Side-chain replacements in a minibinder designed against ribonuclease VapC

The target was ribonuclease VapC from Actinomycetota, possibly a single domain of it: MTRYLLDTNILLYARGGEHPYRDPCRATLLASRDGRLSLEASVEVVQEYAHVLLRRGDDRATILDEVDEVRAMLRLLEFDTDVLTVTTELLWSYADLGVRDAVHAATAIEADIDRVLSTDRVFDLVHEVNRVDPTDPELMPRS

The starting design was a minibinder of 86 residues: MKREMDRDDLEEVLLAVFQSMPEDRRRFLLENGNGYDIVWRLLMDDDLEDVLEELGFEIKWAYNIAFDVTEEEAEEYKERFEESLQ

In silico complex, binder last:
């Protein structure tokens, strides 16, 4: 089963207002929970998502419930010093790559995941990975 | 002291954050992101809190509005950012 490393924006679209990416992102997360798709993410995705919810004013109980739901949908990968080393190499190689995006790309590289599920075309600049749009029919080619 | 925000207020805040960036980074964002992605990148920018404080808004209103922004509204924000480069 093909493995995809998830960017935080997938969660934002799935939980957000009406948008063409909303239902595709929801479908990929449901498929991952059900074992029909292999979505993985850095633990930093959970931190980023929780940060957004805190800034939105959600109470702690609500945030922790959301964290539990995300953990049920994704296999989480560690952010360790090996990932950090690759992160800094990517930041050196790609001047336009932000630190958070570099962490996600580095996590994919270290886990031998060559596909990044993201709406953000910044990942198209990173030669070590291949960005997959959430609307791509290849995500769920056969049911 | 701080006032409730509407979507026009969010546009003003995000424009101010966008304009605080170097020109090459501003152009990069517009070339590589749809409106919704750009909105979230600006909300995560380090300058956001300073802009909100200067304009008198609570951060929670910006985030609440942003979650409900539609594709059409986000692209309108992006158009405003593109105009600011001209």
């Amino acid at each position: 089963m093909t493995r995809y490393l998830l960017d935080t924006n997938i969660l934002l679209y799935a939980r957000g207002g009406e948008h063409p990416y909303r239902d595709p992102c929801r479908a990929t997360l449901l498929a991952s929970r059900d074992g029909r798709l292999s979505l993985e993410a850095s633990v930093e995705v959970v931190q980023e998502y929780a940060h957004v919810l805190l800034r939105r004013g959600d109470d702690r109980a609500t945030i922790l419930d959301e964290v539990d739901e995300v953990r049920a949908m994704l296999r989480l990968l560690e952010f360790d010093t090996d990932v950090l080393t690759v992160t800094t190499e990517l930041l050196w190689s790609y001047a336009d790559l932000g630190v958070r995006d570099a962490v996600h790309a580095a996590t994919a590289i270290e886990a031998d995941i060559d596909r990044v599920l993201s709406t953000d075309r910044v990942f198209d600049l990173v030669h070590e990975v291949n960005r997959v749009d959430p609307t791509d029919p290849e995500l769920m080619p056969r049911s | 002291m701080k006032r409730e925000m509407d979507r026009d207020d969010l546009e003003e805040v995000l424009l101010a954050v966008f304009q605080s960036m170097p020109e090459d980074r501003r152009r990069f964002l517009l070339e590589n992101g749809n409106g919704y992605d750009i909105v979230w990148r600006l909300l995560m920018d380090d300058d956001l809190e300073d802009v909100l404080e200067e304009l008198g808004f609570e951060i929670k209103w910006a985030y609440n509005i942003a979650f409900d922004v539609t594709e059409e509204e986000a692209e309108e924000y992006k158009e405003r950012f593109e105009e600011s480069l001209q």

The site on the target included helical residues such as Leu12, Tyr13, Val52, Arg55, Arg56, Arg121 and Leu125, along with loop residues at Gly16 to Pro20 and at Thr119 and Asp120. All structures and outcomes described here were computed, and none was measured. Each variant carried one replacement in the binder and was compared with the template, the best design up to that point.

The first variant, p.Lys60Pro, replaced a lysine in helix 5 that lay against target Arg56. It came out far behind in the prediction, and no reliable binding arrangement emerged. Proline lacks the amide hydrogen that helical hydrogen bonding requires, so it may have strained the helix.

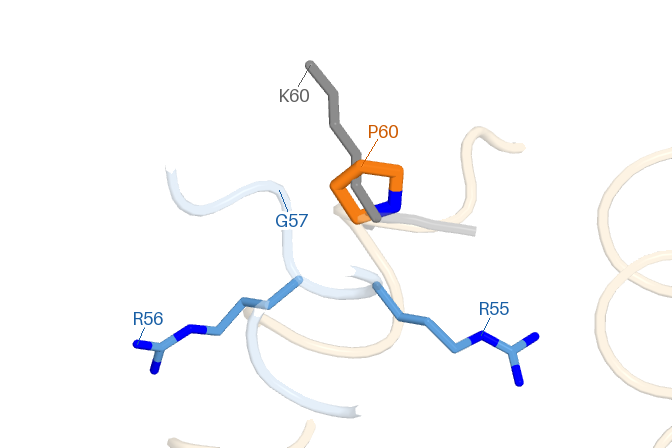
The p.Lys60Pro replacement near target Arg55, Arg56 and Gly57, with the old side chain in gray, the new one in orange and target residues in blue. Dashes in these pictures mark polar contacts in a single prediction; some don't hold up in repeat predictions, and the text doesn't count them.

Binder Tyr63, also in helix 5, rested on target Val52, Arg55 and Arg56 and hydrogen-bonded to Arg55. With p.Tyr63Glu the modelled interface deteriorated sharply, leaving the binder's placement uncertain. Although glutamate can pair with arginine, it probably could not substitute for a broad ring spanning three residues.

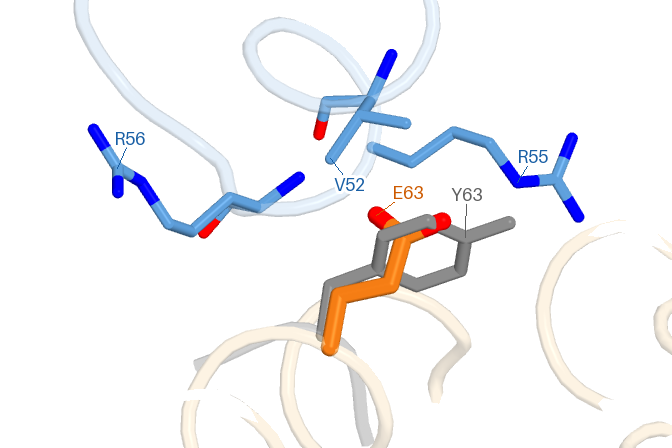
The p.Tyr63Glu replacement with target Val52, Arg55 and Arg56.

The replacement p.Asn64Asp altered the next residue, which packed against target Arg56 and hydrogen-bonded to its backbone. This variant came out behind, with the aspartate only grazing Arg56. The added negative charge apparently found no useful partner, despite the arginine nearby.

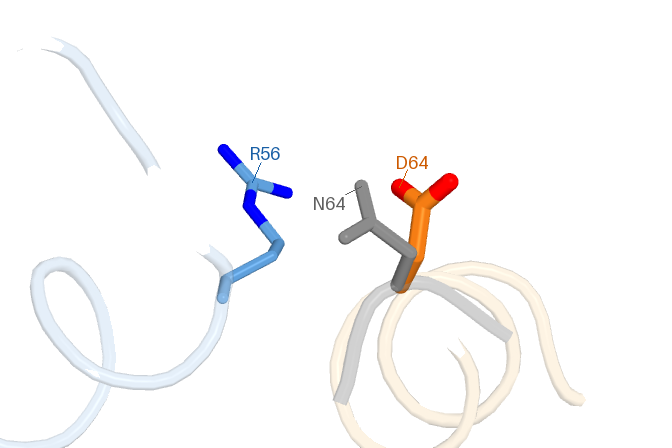
The p.Asn64Asp replacement beside target Arg56.

In p.Ile59Trp, a helix 5 isoleucine touching target Arg55 became tryptophan. The prediction placed the variant behind the template and gave no dependable model of the complex. The large, rigid ring may have been hard to accommodate.

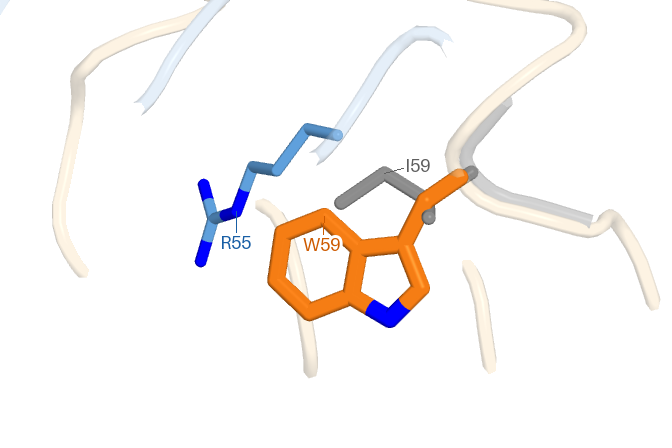
The p.Ile59Trp replacement beside target Arg55.

In helix 3, p.Tyr36Ser removed a ring that lay on target Tyr13 and His19. The modelled interface improved, and this variant became the template. Serine kept both contacts and added a hydrogen bond to His19. Binder Asp37 gained a backbone hydrogen bond to target Tyr13 and packing against Thr119, and binder Trp40 now reached Tyr13, although binder Asn34 lost its hydrogen bond to that residue. The smaller side chain plausibly let the helix settle closer to the target.

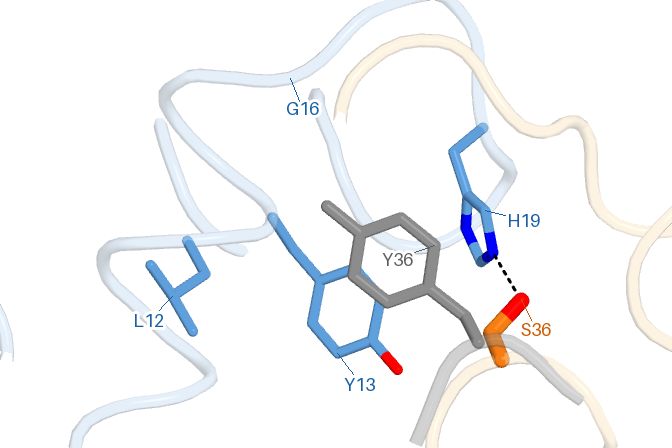
The p.Tyr36Ser replacement with target Leu12, Tyr13, Gly16 and His19.

Binder Asn32, in helix 2, only brushed target Arg121. Its replacement in p.Asn32Asp came out behind in the prediction. The aspartate made equally little contact, and binder Glu31 lost its backbone hydrogen bond to Arg121. No salt bridge formed to offset that loss, which may account for the result.

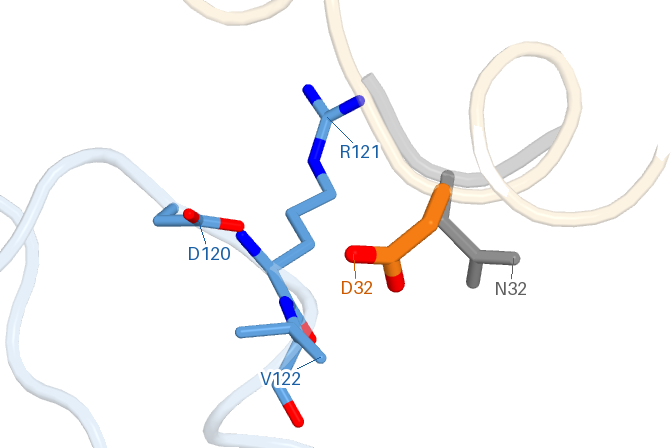
The p.Asn32Asp replacement with target Asp120, Arg121 and Val122.

The variant p.Ile59Phe returned to the isoleucine on target Arg55. Here the modelled interface deteriorated greatly. Phenylalanine still packed against Arg55, so the contacts did not explain the decline, but together with the tryptophan result it suggested that aromatic rings fitted this position poorly.

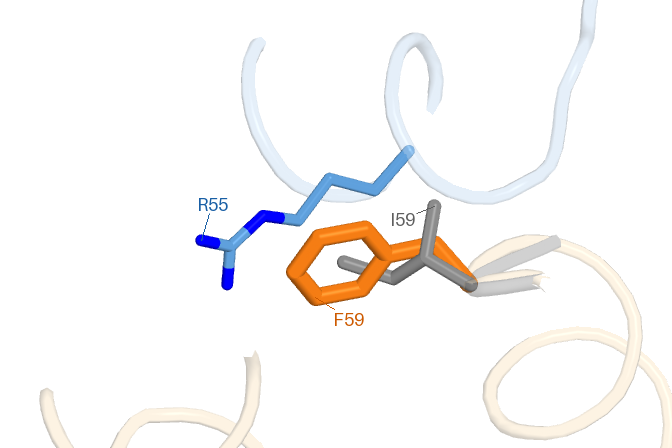
The p.Ile59Phe replacement beside target Arg55.

With p.Asp68Ser, a helix 5 aspartate in marginal contact with target Gly17 was shortened and neutralized. The variant fell far behind in the prediction. Serine made no consistent contact with the target, and binder Asp37 lost its backbone hydrogen bond to target Tyr13. So large an effect from so peripheral a residue hinted at an indirect role in positioning the binder.

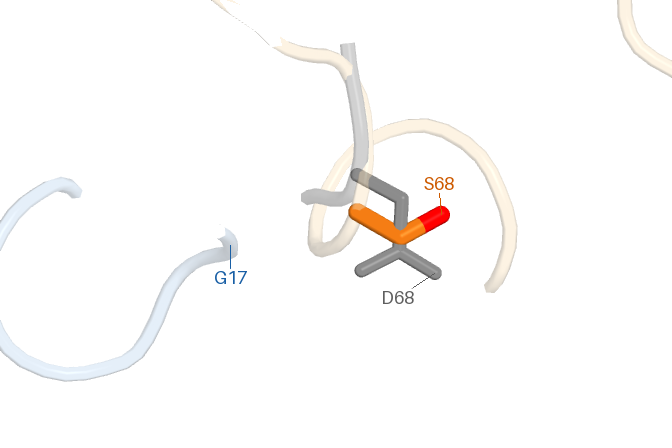
The p.Asp68Ser replacement beside target Gly17.

The replacement p.Asp37Pro concerned a helix 3 residue that hydrogen-bonded to target Tyr13 and Thr119, packed on Thr119 and made a further bond to Tyr13 through its backbone. It came out far behind, and the binder could not be placed with confidence. Proline offered no polar side chain for this network and may also have distorted the helix.

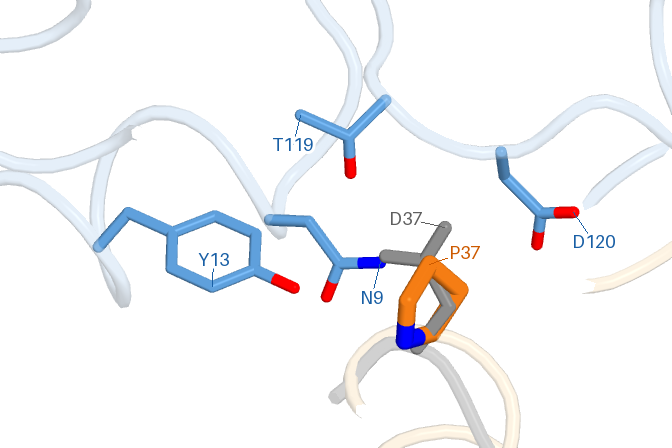
The p.Asp37Pro replacement with target Asn9, Tyr13, Thr119 and Asp120.

Binder Phe67, in helix 5, sat among target Leu12, Arg15, Gly16, Val52 and Arg56, with a hydrogen bond between its backbone and that of Gly17. Under p.Phe67Leu the modelled interface deteriorated severely, and no trustworthy arrangement remained. Leucine was still hydrophobic but probably too small to fill the space.

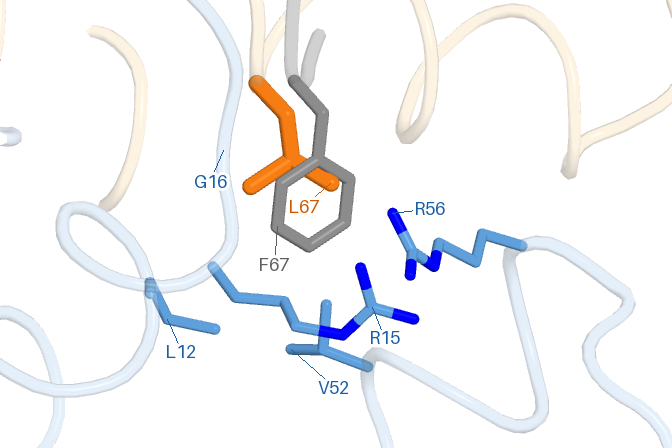
The p.Phe67Leu replacement with target Leu12, Arg15, Gly16, Val52 and Arg56.

In p.Phe28Tyr, a hydroxyl was added to the helix 2 ring that packed against target Asp96, Val122 and Leu125. The variant came out behind. Tyrosine touched the same three residues without gaining a hydrogen bond to the target, so its hydroxyl may have been an unrewarded polar group on a partly hydrophobic patch.

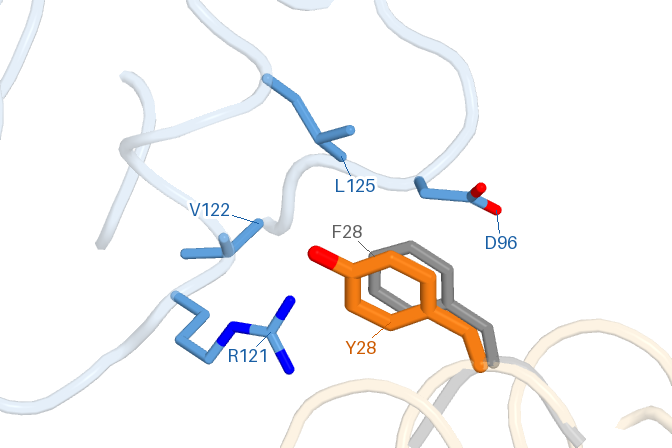
The p.Phe28Tyr replacement with target Asp96, Arg121, Val122 and Leu125.

The asparagine skimming target Arg121 was replaced again in p.Asn32Tyr. This variant came out ahead in the prediction and was carried forward alongside Ser36. Tyrosine packed against target Leu125, suggesting that its ring reached hydrophobic surface that neither asparagine nor aspartate could cover.

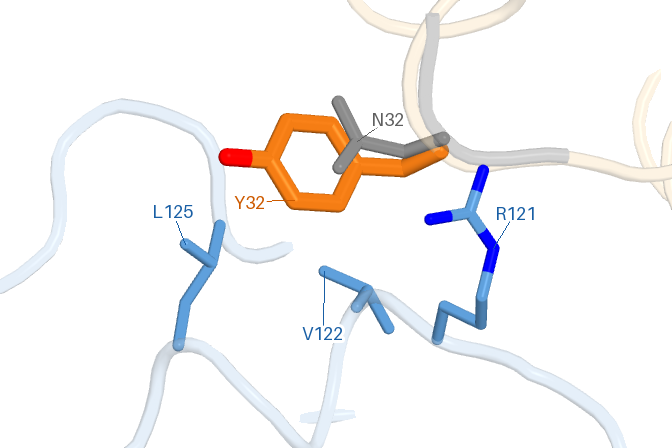
The p.Asn32Tyr replacement with target Arg121, Val122 and Leu125.

The variant p.Phe67Met put a flexible side chain in place of the ring lying among target Leu12, Arg15, Gly16, Val52 and Arg56. It came out far behind, without a credible model of the complex. Since leucine had fared similarly, the site appeared to need the size and flat shape of the ring as well as its hydrophobicity.

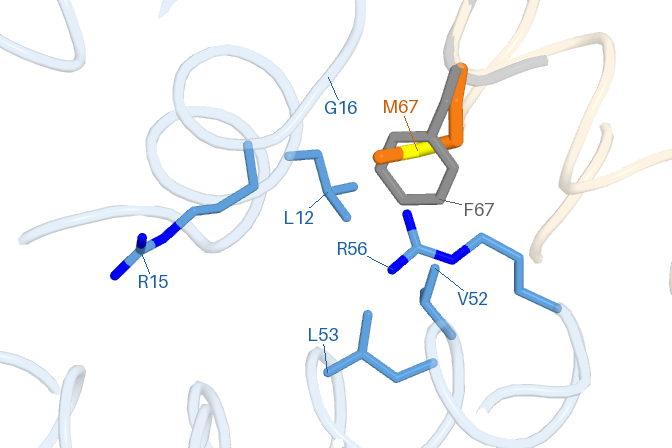
The p.Phe67Met replacement with target Leu12, Arg15, Gly16, Val52, Leu53 and Arg56.

Binder Trp40, in helix 3, covered target Leu12, Tyr13 and Val52. With p.Trp40Phe the modelled interface deteriorated markedly. Phenylalanine retained Leu12 and Tyr13 but lost Val52, which suggested that the larger indole was needed to bridge all three.

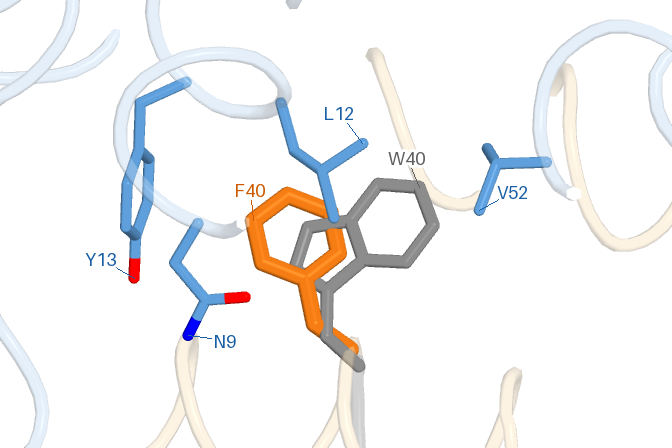
The p.Trp40Phe replacement with target Asn9, Leu12, Tyr13 and Val52.

In p.Asn64Lys, the asparagine that touched target Arg56 and bonded to its backbone became lysine. The prediction put this variant ahead, making it the new template. Lysine still packed against Arg56, but the hydrogen bond disappeared, as did the contact of binder Met44 with target Val52, so the contacts did not account for the gain. Lysine favors helices more than asparagine or aspartate does and may have steadied helix 5.

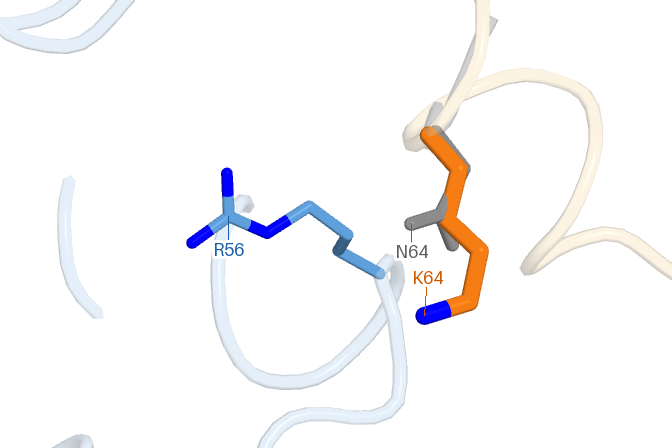
The p.Asn64Lys replacement beside target Arg56.

The replacement p.Lys60Pro was then made on this template, where the lysine still lay against target Arg56. It came out behind, though by less than before. This time the binder kept a defined position, with proline touching Arg56, but binder Tyr63 lost contact with target Val52. A disturbance of helix 5 would fit both results.

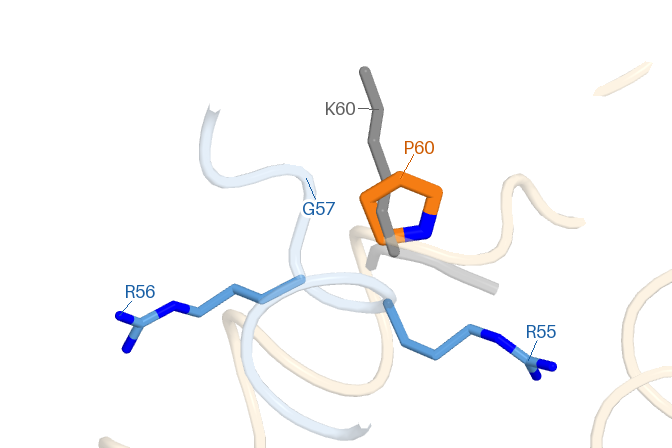
The p.Lys60Pro replacement with target Arg55, Arg56 and Gly57.

In p.Lys60Trp, the same lysine on target Arg56 gave way to tryptophan. The modelled interface deteriorated substantially. Tryptophan packed on Arg56 and formed a backbone-to-backbone hydrogen bond with Arg55, but binder Asp37 lost a hydrogen bond to target Asn9, and binder Arg41 lost its salt bridge with target Asp101. The bulky ring may have shifted the binder, gaining a local contact at the expense of helix 3.

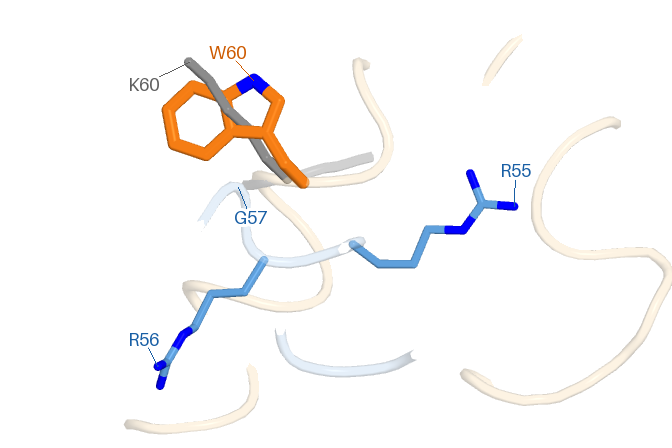
The p.Lys60Trp replacement with target Arg55, Arg56 and Gly57.

The best design was therefore p.Asn32Tyr + p.Tyr36Ser + p.Asn64Lys, which came out far ahead of the starting design and had a confidently predicted interface: MKREMDRDDLEEVLLAVFQSMPEDRRRFLLEYGNGSDIVWRLLMDDDLEDVLEELGFEIKWAYKIAFDVTEEEAEEYKERFEESLQ

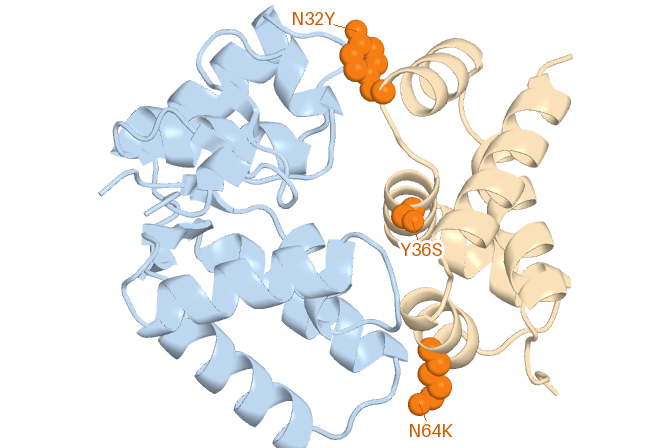
The final complex, with the target in pale blue, the binder in pale orange and the side chains that differ from the start as orange spheres.

Overall, the predictions favored an interface built on aromatic side chains of particular sizes. Binder Phe67 and Trp40 shared target Leu12 and Val52, Tyr63 covered Val52, Arg55 and Arg56, and Phe28 lay on Asp96, Val122 and Leu125. Binder Tyr32 extended this last patch, touching both Arg121 and Leu125 in the final model. Polar support came from binder Asp37, bonded to target Asn9, Tyr13 and Thr119, and from the salt bridges of binder Arg41 with target Asp101 and Asp120 and of binder Glu49 with target Arg55, though neither of those two binder residues was varied.

Elsewhere in the binder, the predictions favored a small hydrogen-bonding residue at 36, lysine at 60 and 64, and retention of Ile59 and Asp68. They disfavored proline at 37 or 60, aromatic bulk at 59 or 60, a hydroxyl on Phe28, and loss or shrinkage of the rings at 40, 63 and 67. Acidic replacements at 32, 63 and 64 all came out behind despite lying next to target arginines, so the modelled site rewarded well-fitted packing over simply adding opposite charge.